# Tuning a minibinder against the RQC P-site tRNA stabilizing factor

The target is the bacterial RQC P-site tRNA stabilizing factor.

Target sequence: MRLDKFLKISRIIKRRTVAKEFAESERAFINGRLAKPSSEVKKGDIITLKMGDKELTFEVLDVRENVKANEAKNLYRIIE

Starting binder sequence: QHLMSIKELLKKVKELKKKVEEAAKEPEGYDPFTVVMVKSLLKDVKRQAKEGKKASKKDQETFDLLIKYYKKQYQ

The two are predicted to dock like this:
Amino acid sequence: MRLDKFLKISRIIKRRTVAKEFAESERAFINGRLAKPSSEVKKGDIITLKMGDKELTFEVLDVRENVKANEAKNLYRIIE
Amino acid sequence: QHLMSIKELLKKVKELKKKVEEAAKEPEGYDPFTVVMVKSLLKDVKRQAKEGKKASKKDQETFDLLIKYYKKQYQ
Repeated sequence: MRLDKFLKISRIIKRRTVAKEFAESERAFINGRLAKPSSEVKKGDIITLKMGDKELTFEVLDVRENVKANEAKNLYRIIE
Repeated sequence: QHLMSIKELLKKVKELKKKVEEAAKEPEGYDPFTVVMVKSLLKDVKRQAKEGKKASKKDQETFDLLIKYYKKQYQ
């Protein structure tokens, strides 16, 4: 699944256009490597999102479509 | 060009945190990215205020970016 789509489906970034802009701005990393909006996201991936010197790191627990808002938290586990 | 005082920045970050946490009471309002970012920023700004330091340009820029992204998600 594309990174920008995963960020939207998991509701980590609610709007896909904002998720795409975020990843295009060199602020998203998958397993320590700079990612693009189109980068593939798989179960077990460690994703880091940066804003300035602040960051959110999470593990991908599941990659599926058609996730309800109250179930979106089940797709990831925030680290730290 | 002029930086906010550390007290002004602290107040604004606390206000954003309160707004984000209130919205998070509903699943549709939960914004984990902003929650984590605002908590991390608040921790730094609180520490700087306790140490008697001025508001850093970096923290103010992070706050401005965070506000911009937060607003885009709801507009």

Every structure and binding outcome described here is a computational prediction, and none has been measured.

## P32Y

What happens when the binder's Pro32, in helix 2, becomes tyrosine? The mutation is predicted to strengthen binding.

Pro32 rests against the target's Arg11 and Ile12. Tyr32 instead forms backbone-to-backbone hydrogen bonds with both and packs against target Leu56 and Ile78. Nearby, binder Asp31 gains contacts with target Ile13 and Lys14, while binder Pro27 and Glu28 lose some of theirs. Proline has no backbone NH to donate, so replacing it plausibly lets the two main chains pair. This design becomes the parent, on which further mutations are made.

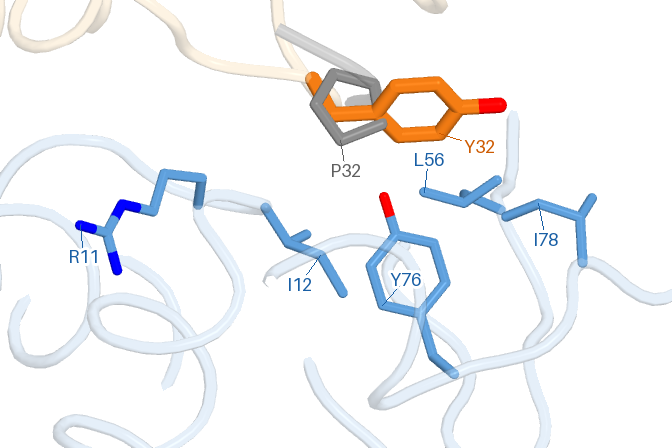
P32Y beside target Arg11, Ile12, Leu56, Tyr76 and Ile78, with the old side chain gray, the new one orange and target residues blue. These views use one predicted model apiece and draw its polar contacts as dashes; some don't hold up in repeat predictions, and the text doesn't count them.

## D31V

How does valine fare in place of Asp31, in the binder loop before helix 2? It is predicted to weaken binding sharply.

Asp31 touches target Ile13 and Lys14 and hydrogen bonds to the Lys14 backbone. Val31 keeps only the packing against Lys14, and binder Tyr32 loses its backbone bond to target Ile12. A likely cost is the removal of a negative charge beside a positively charged stretch of the target. The parent keeps Asp31.

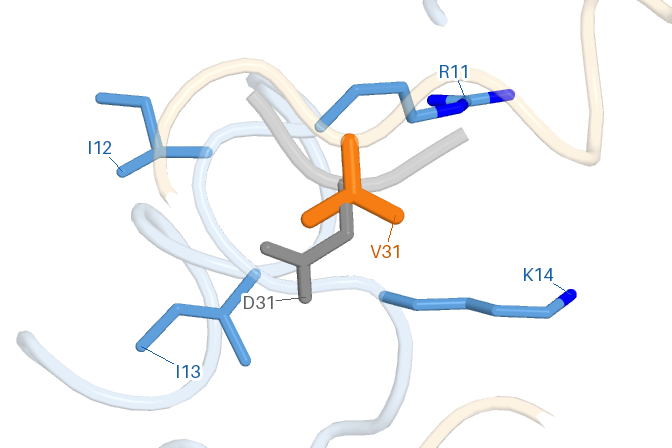
D31V with target Arg11, Ile12, Ile13 and Lys14.

## K58R

Does it matter whether binder position 58, in helix 3, carries lysine or arginine? Predicted binding stays about the same.

Lys58 only grazes target Asp53, whereas Arg58 packs against it. Both offer a positive charge to this acidic residue, which may be why the closer contact adds nothing evident. The mutation is not kept.

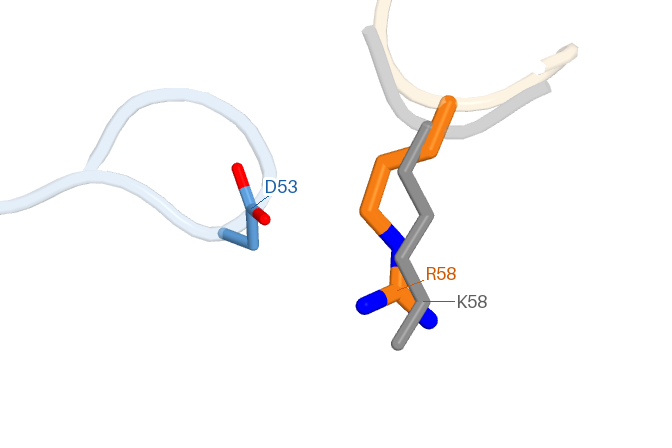
K58R next to target Asp53.

## K57R

What about the same exchange at the binder's neighboring Lys57? This is predicted to leave binding essentially unchanged.

Neither lysine nor arginine makes a lasting contact with the target from this helix 3 position, and the charge is conserved. The parent stands.

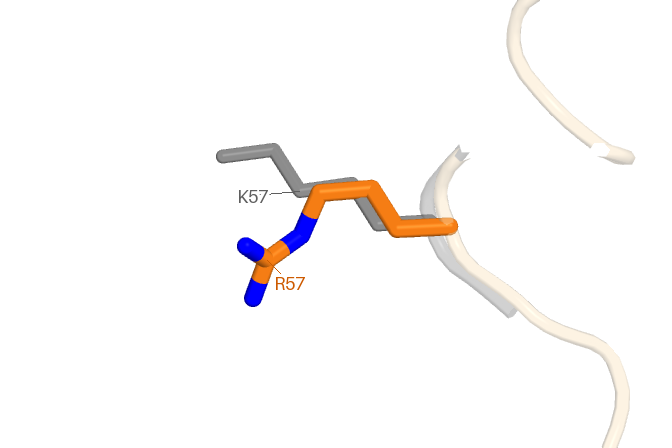
K57R, with no target residue near enough to be drawn.

## E28S and Y69W

What follows when the binder's loop residue Glu28 becomes serine and Tyr69 in helix 3 becomes tryptophan? Together they are predicted to impair binding.

Position 28 just brushes target Lys14 with either side chain. Tyr69 lies against target Val18, Phe22 and Met51, and Trp69 keeps these partners while adding Glu21. The contacts do not explain the decline, and neither mutation can be blamed alone. Both are dropped.

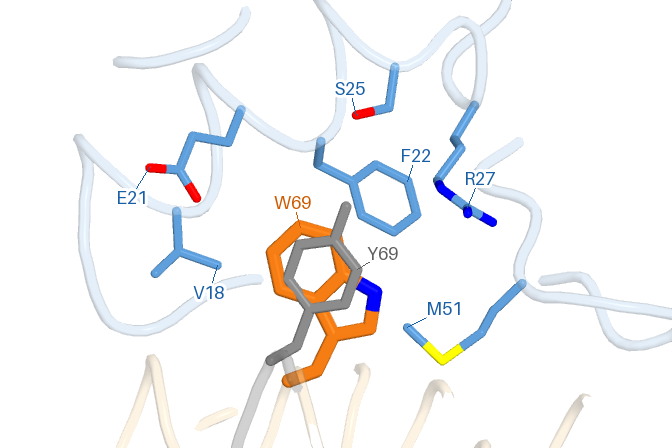
Y69W among target Val18, Glu21, Phe22 and Met51.

## Y69M

How does methionine compare with the binder's Tyr69? The two give about the same predicted binding.

Met69 retains target Val18 and Phe22 but gives up Met51, which binder Thr62 now touches. This greasy patch apparently accepts a flexible hydrophobic chain as well as a ring. Tyr69 stays in the parent.

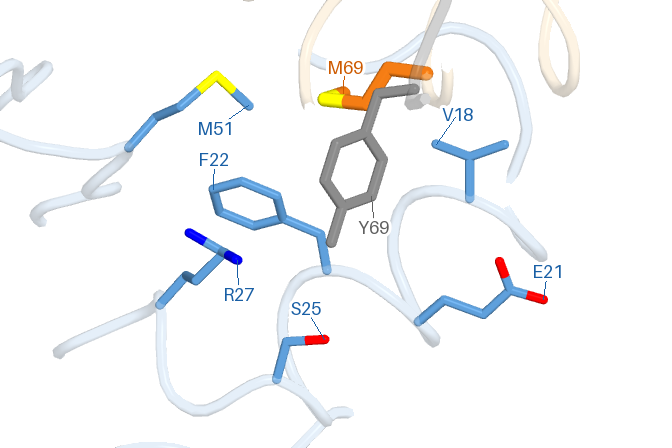
Y69M among target Val18, Glu21, Phe22 and Met51.

## D31E

What if the binder's Asp31 is lengthened to glutamate? Binding is predicted to hold steady.

Glu31 still packs against target Ile13 and Lys14 but lacks the hydrogen bond to the Lys14 backbone, and binder Gln73 also loses a bond to that lysine. Valine and glutamate both forfeit the Asp31 hydrogen bond, yet only glutamate is tolerated, which points to the negative charge as the important feature. The parent is unchanged.

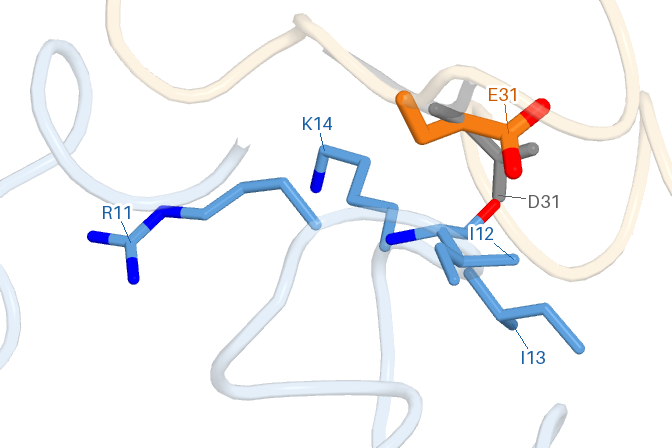
D31E alongside target residues Arg11 through Lys14.

## E28Y

What does tyrosine do in place of the binder's Glu28? It has no appreciable effect on predicted binding.

Glu28 skims target Lys14, and Tyr28 finds no steady partner. Binder Asp31 loses its contact with target Ile13, and both Asp31 and binder Gln73 lose hydrogen bonds to target Lys14, again suggesting that these bonds are dispensable. The mutation is set aside.

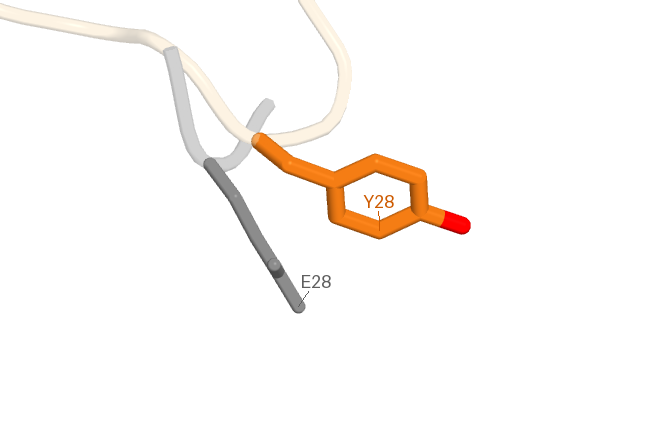
E28Y, with no target residue within drawing range.

## G29N

What comes of turning Gly29, in the same binder loop, into asparagine? This design is predicted to improve binding.

Gly29 hardly reaches target Lys14, while Asn29 packs against it. Elsewhere, binder Thr62 gains a hydrogen bond to target Asp53 and binder Gln73 meets target Arg15, though binder Met37 leaves target Met51. The gain may come from these adjustments or from a steadier loop, since glycine allows unusual backbone freedom. The design becomes the new parent.

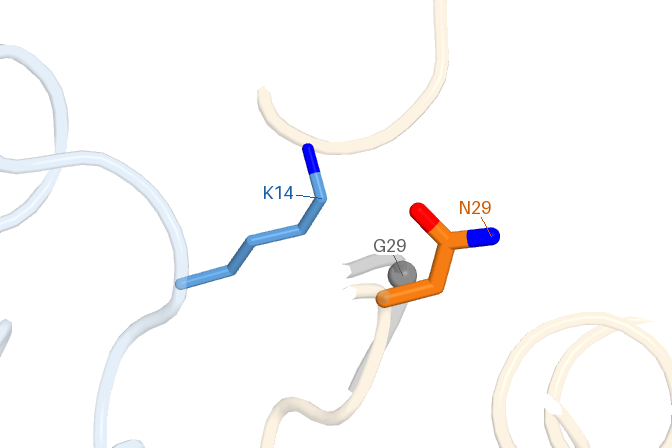
G29N beside target Lys14.

## N29Q

Does extending the binder's new Asn29 to glutamine make a difference? Predicted binding is much the same.

Gln29 makes only glancing contact with target Lys14, as glycine did, yet it performs like asparagine. Replacing glycine may therefore matter more than packing against the lysine. Asn29 is retained.

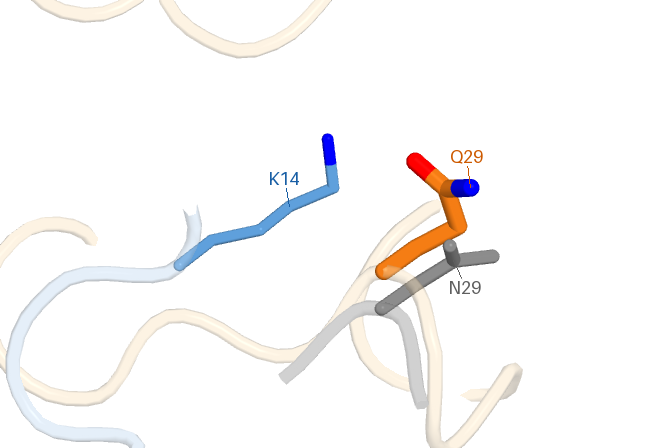
N29Q beside target Lys14.

## S40Q and L66A

How does the binder respond to glutamine at Ser40 in helix 2, together with alanine at Leu66 in helix 3? The pair is predicted to diminish binding.

Ser40 sits against target Lys54, but Gln40 only brushes Lys54 and Glu55. Leu66 packs against target Met51, which the short Ala66 scarcely reaches. Binder Thr62, Lys72 and Gln73 lose hydrogen bonds, although new contacts appear, including a salt bridge from binder Asp59 to target Lys54. Lost hydrophobic cover over Met51 is a plausible cause, but the two mutations cannot be separated. Neither is carried forward.

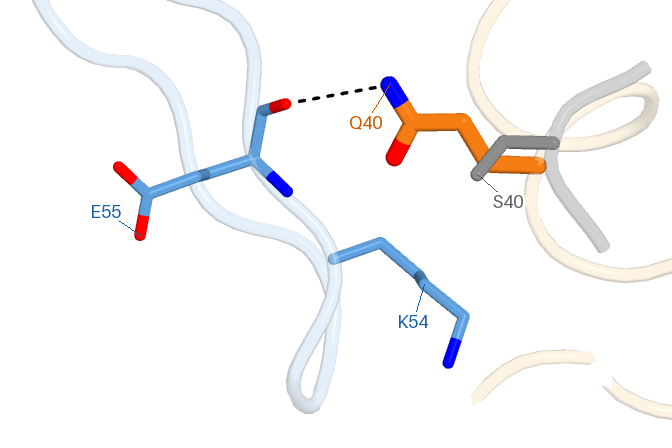
S40Q near target Lys54 and Glu55.

## Q73K

What is the effect of lysine at the binder's Gln73, late in helix 3? It is predicted to impair binding severely.

Gln73 packs against target Lys14, Arg15 and Val18 and hydrogen bonds with the first two. Lys73 is left with faint contact to Lys14 and Arg15. The bonds from binder Tyr32 to target Ile12 and from binder Thr62 to target Asp53 also vanish. The added positive charge is probably repelled by its basic neighbors on the target. The parent stays as it is.

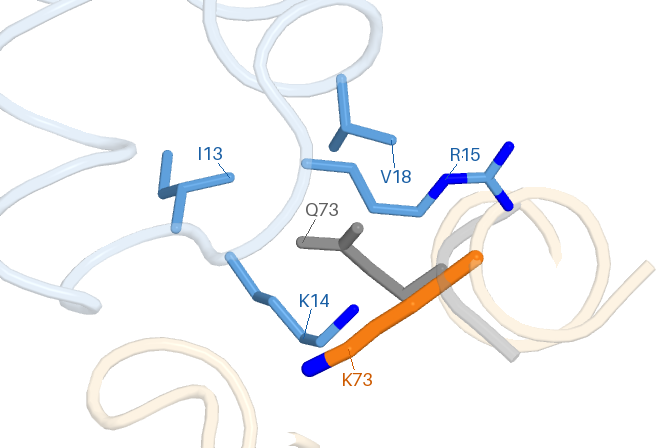
Q73K with target Ile13, Lys14, Arg15 and Val18.

## Y32L and Q73V

What if the binder takes leucine at Tyr32 and valine at Gln73? The combination is predicted to boost binding.

Leu32 preserves the backbone pairing with target Arg11 and Ile12 and the packing against Leu56 and Ile78, and it adds packing against Ile12 and Tyr76. Val73 lies against target Lys14 and Val18, with a backbone hydrogen bond to Arg15. Binder Val36 and Met37 gain contact with target Leu56, while binder Phe33 stops packing against Ile12.

Compact, uncharged side chains seem to suit both of these partly hydrophobic sites, though neither mutation can claim the gain alone. Both pass into the new parent.

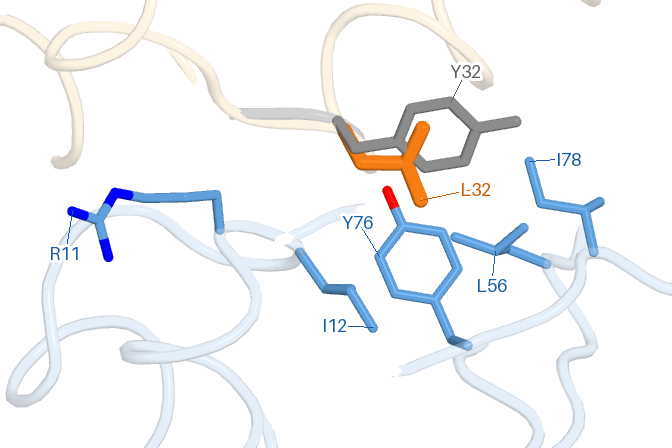
Y32L among target Arg11, Ile12, Leu56, Tyr76 and Ile78.

## K50R and T62V

Where do arginine at Lys50 in helix 2 and valine at Thr62 in helix 3 leave the binder? Its predicted binding is about level with the parent's.

Position 50 has no stable target contact either way. Val62 packs against target Lys54 just as the similarly shaped Thr62 does, and binder Tyr30 loses touch with target Lys73 at no evident cost. Neither mutation is adopted.

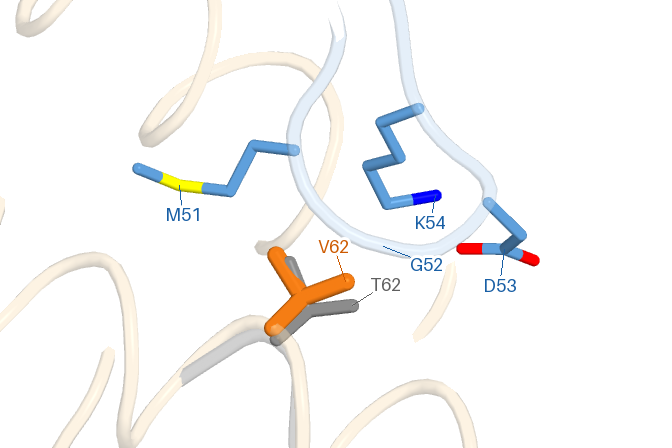
T62V beside target Met51, Gly52, Asp53 and Lys54.

## L65D

What happens when the binder's Leu65, in helix 3, becomes aspartate? Little change in binding is predicted.

Leu65 touches target Met51. Asp65 keeps that contact and adds a salt bridge to target Arg27, while binder Asp59 is no longer close to the like-charged target Asp53. These electrostatic gains may simply offset the loss of a hydrophobic side chain. The parent keeps Leu65.

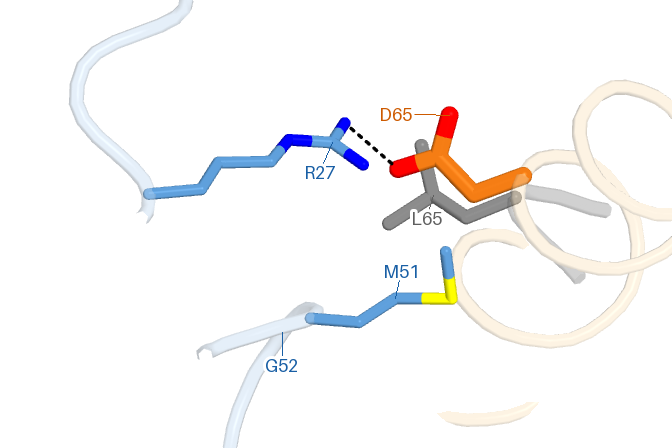
L65D with target Arg27, Met51 and Gly52.

## F33E and S40D

How does the binder fare with glutamate at Phe33 and aspartate at Ser40, both in helix 2? These mutations are predicted to weaken binding greatly.

In the parent, Phe33 pairs its backbone with target Ile12 and nestles among target Phe22, Leu49, Met51 and Leu56, while Ser40 touches target Lys54. The mutated binder cannot be placed reliably on the target, so its contacts are unknown. Burying a charge in that hydrophobic cluster would be costly and is the likelier cause, but S40D may contribute. The design is discarded.

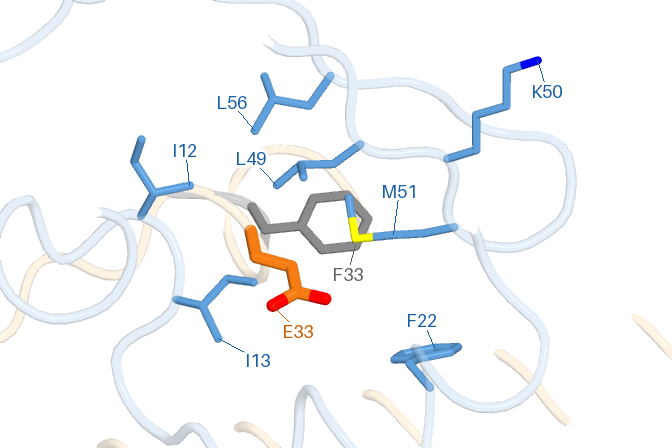
F33E with target Ile12, Phe22, Leu49, Met51 and Leu56.

## V36W and L66E

What results from tryptophan at the binder's Val36, in helix 2, combined with glutamate at Leu66? The design is predicted to diminish binding.

Trp36 keeps valine's contact with target Leu56 and adds Glu55, but Glu66 all but loses target Met51. Binder Asn29, Met37 and Leu41 also lose packing against target Lys14, Leu56 and Lys54, respectively. The bulky ring may displace its neighbors, or Met51 may need the leucine beside it. The latter would fit the design containing L66A, though neither design isolates position 66. The parent is retained.

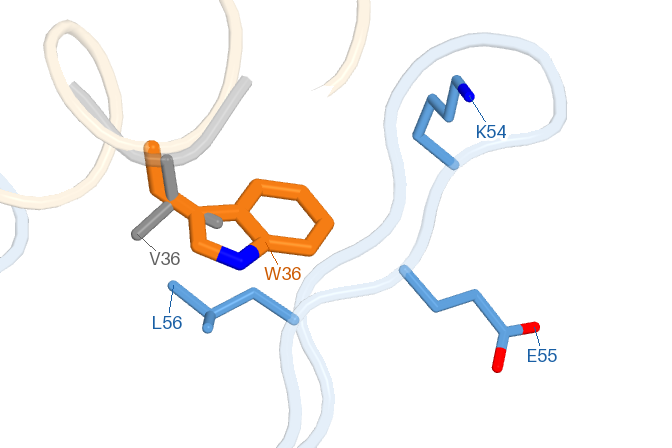
V36W near target Lys54, Glu55 and Leu56.

## T62V

What does valine at the binder's Thr62 do by itself? Predicted binding hardly moves.

As when paired with K50R, Val62 keeps the packing against target Lys54, and binder Tyr30 parts from target Lys73. The threonine hydroxyl appears to contribute little in this parent, and the mutation is not taken up.

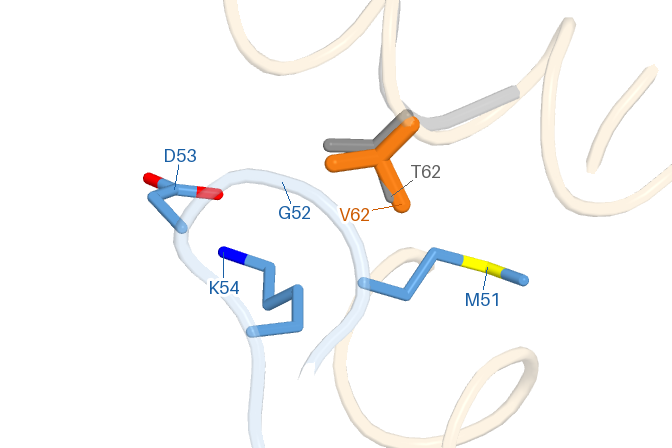
T62V alongside target residues Met51 through Lys54.

## D31S

How does serine serve in place of the binder's Asp31? It is predicted to impair binding heavily.

Ser31 keeps both the packing against target Lys14 and the hydrogen bond to its backbone, and it adds a bond to the backbone of target Ile12. Farther away, target Lys54 loses contact with binder Leu41 and Thr62 and gains a salt bridge to binder Asp59. Local hydrogen bonding does not explain the drop. Charge is the more consistent inference, since aspartate and glutamate perform alike while neutral valine and serine fall far behind. Asp31 stays.

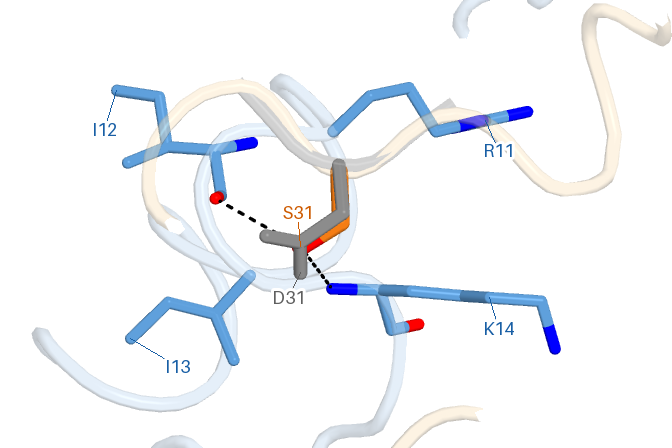
D31S with target Arg11, Ile12, Ile13 and Lys14.

## The resulting binder

The best design overall carries G29N, P32L (by way of tyrosine) and Q73V. Together they are predicted to strengthen binding greatly over the starting design, and the modelled interface is a confident one.

Final binder sequence: QHLMSIKELLKKVKELKKKVEEAAKEPENYDLFTVVMVKSLLKDVKRQAKEGKKASKKDQETFDLLIKYYKKVYQ

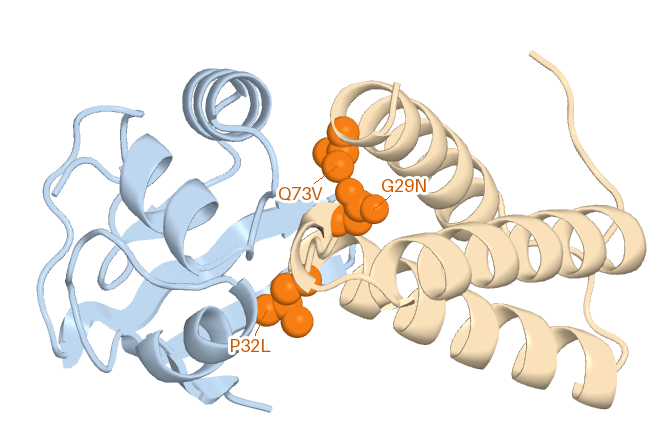
The whole final complex, with the target pale blue, the binder pale orange and side chains that differ from the start as orange spheres.

## What this target wants from a binder

The predictions favor a binder whose main chain at positions 32 and 33 pairs with target Arg11 and Ile12. Position 32 is best served by a free backbone NH and a side chain, such as leucine or tyrosine, that reaches target Leu56 and Ile78. In the preceding binder loop, they favor an acidic residue at 31, beside target Lys14, and asparagine or glutamine over glycine at 29.

Hydrophobic packing carries much of the remaining modelled interface. Binder Phe33 sits among target Phe22, Leu49, Met51 and Leu56, supported by binder Val36, Met37 and Leu66. Tyrosine or methionine at binder position 69 covers target Val18 and Phe22, and an uncharged residue such as valine suits position 73. Binder positions 28, 50, 57, 58, 62 and 65 each tolerate a substitution without clear gain.

The predictions argue against proline at binder position 32, a neutral residue at 31 and a positive charge at 73. Less certainly, because the evidence comes from paired mutations, they also discourage a charge at 33, a bulky ring at 36 and a small or acidic replacement for Leu66.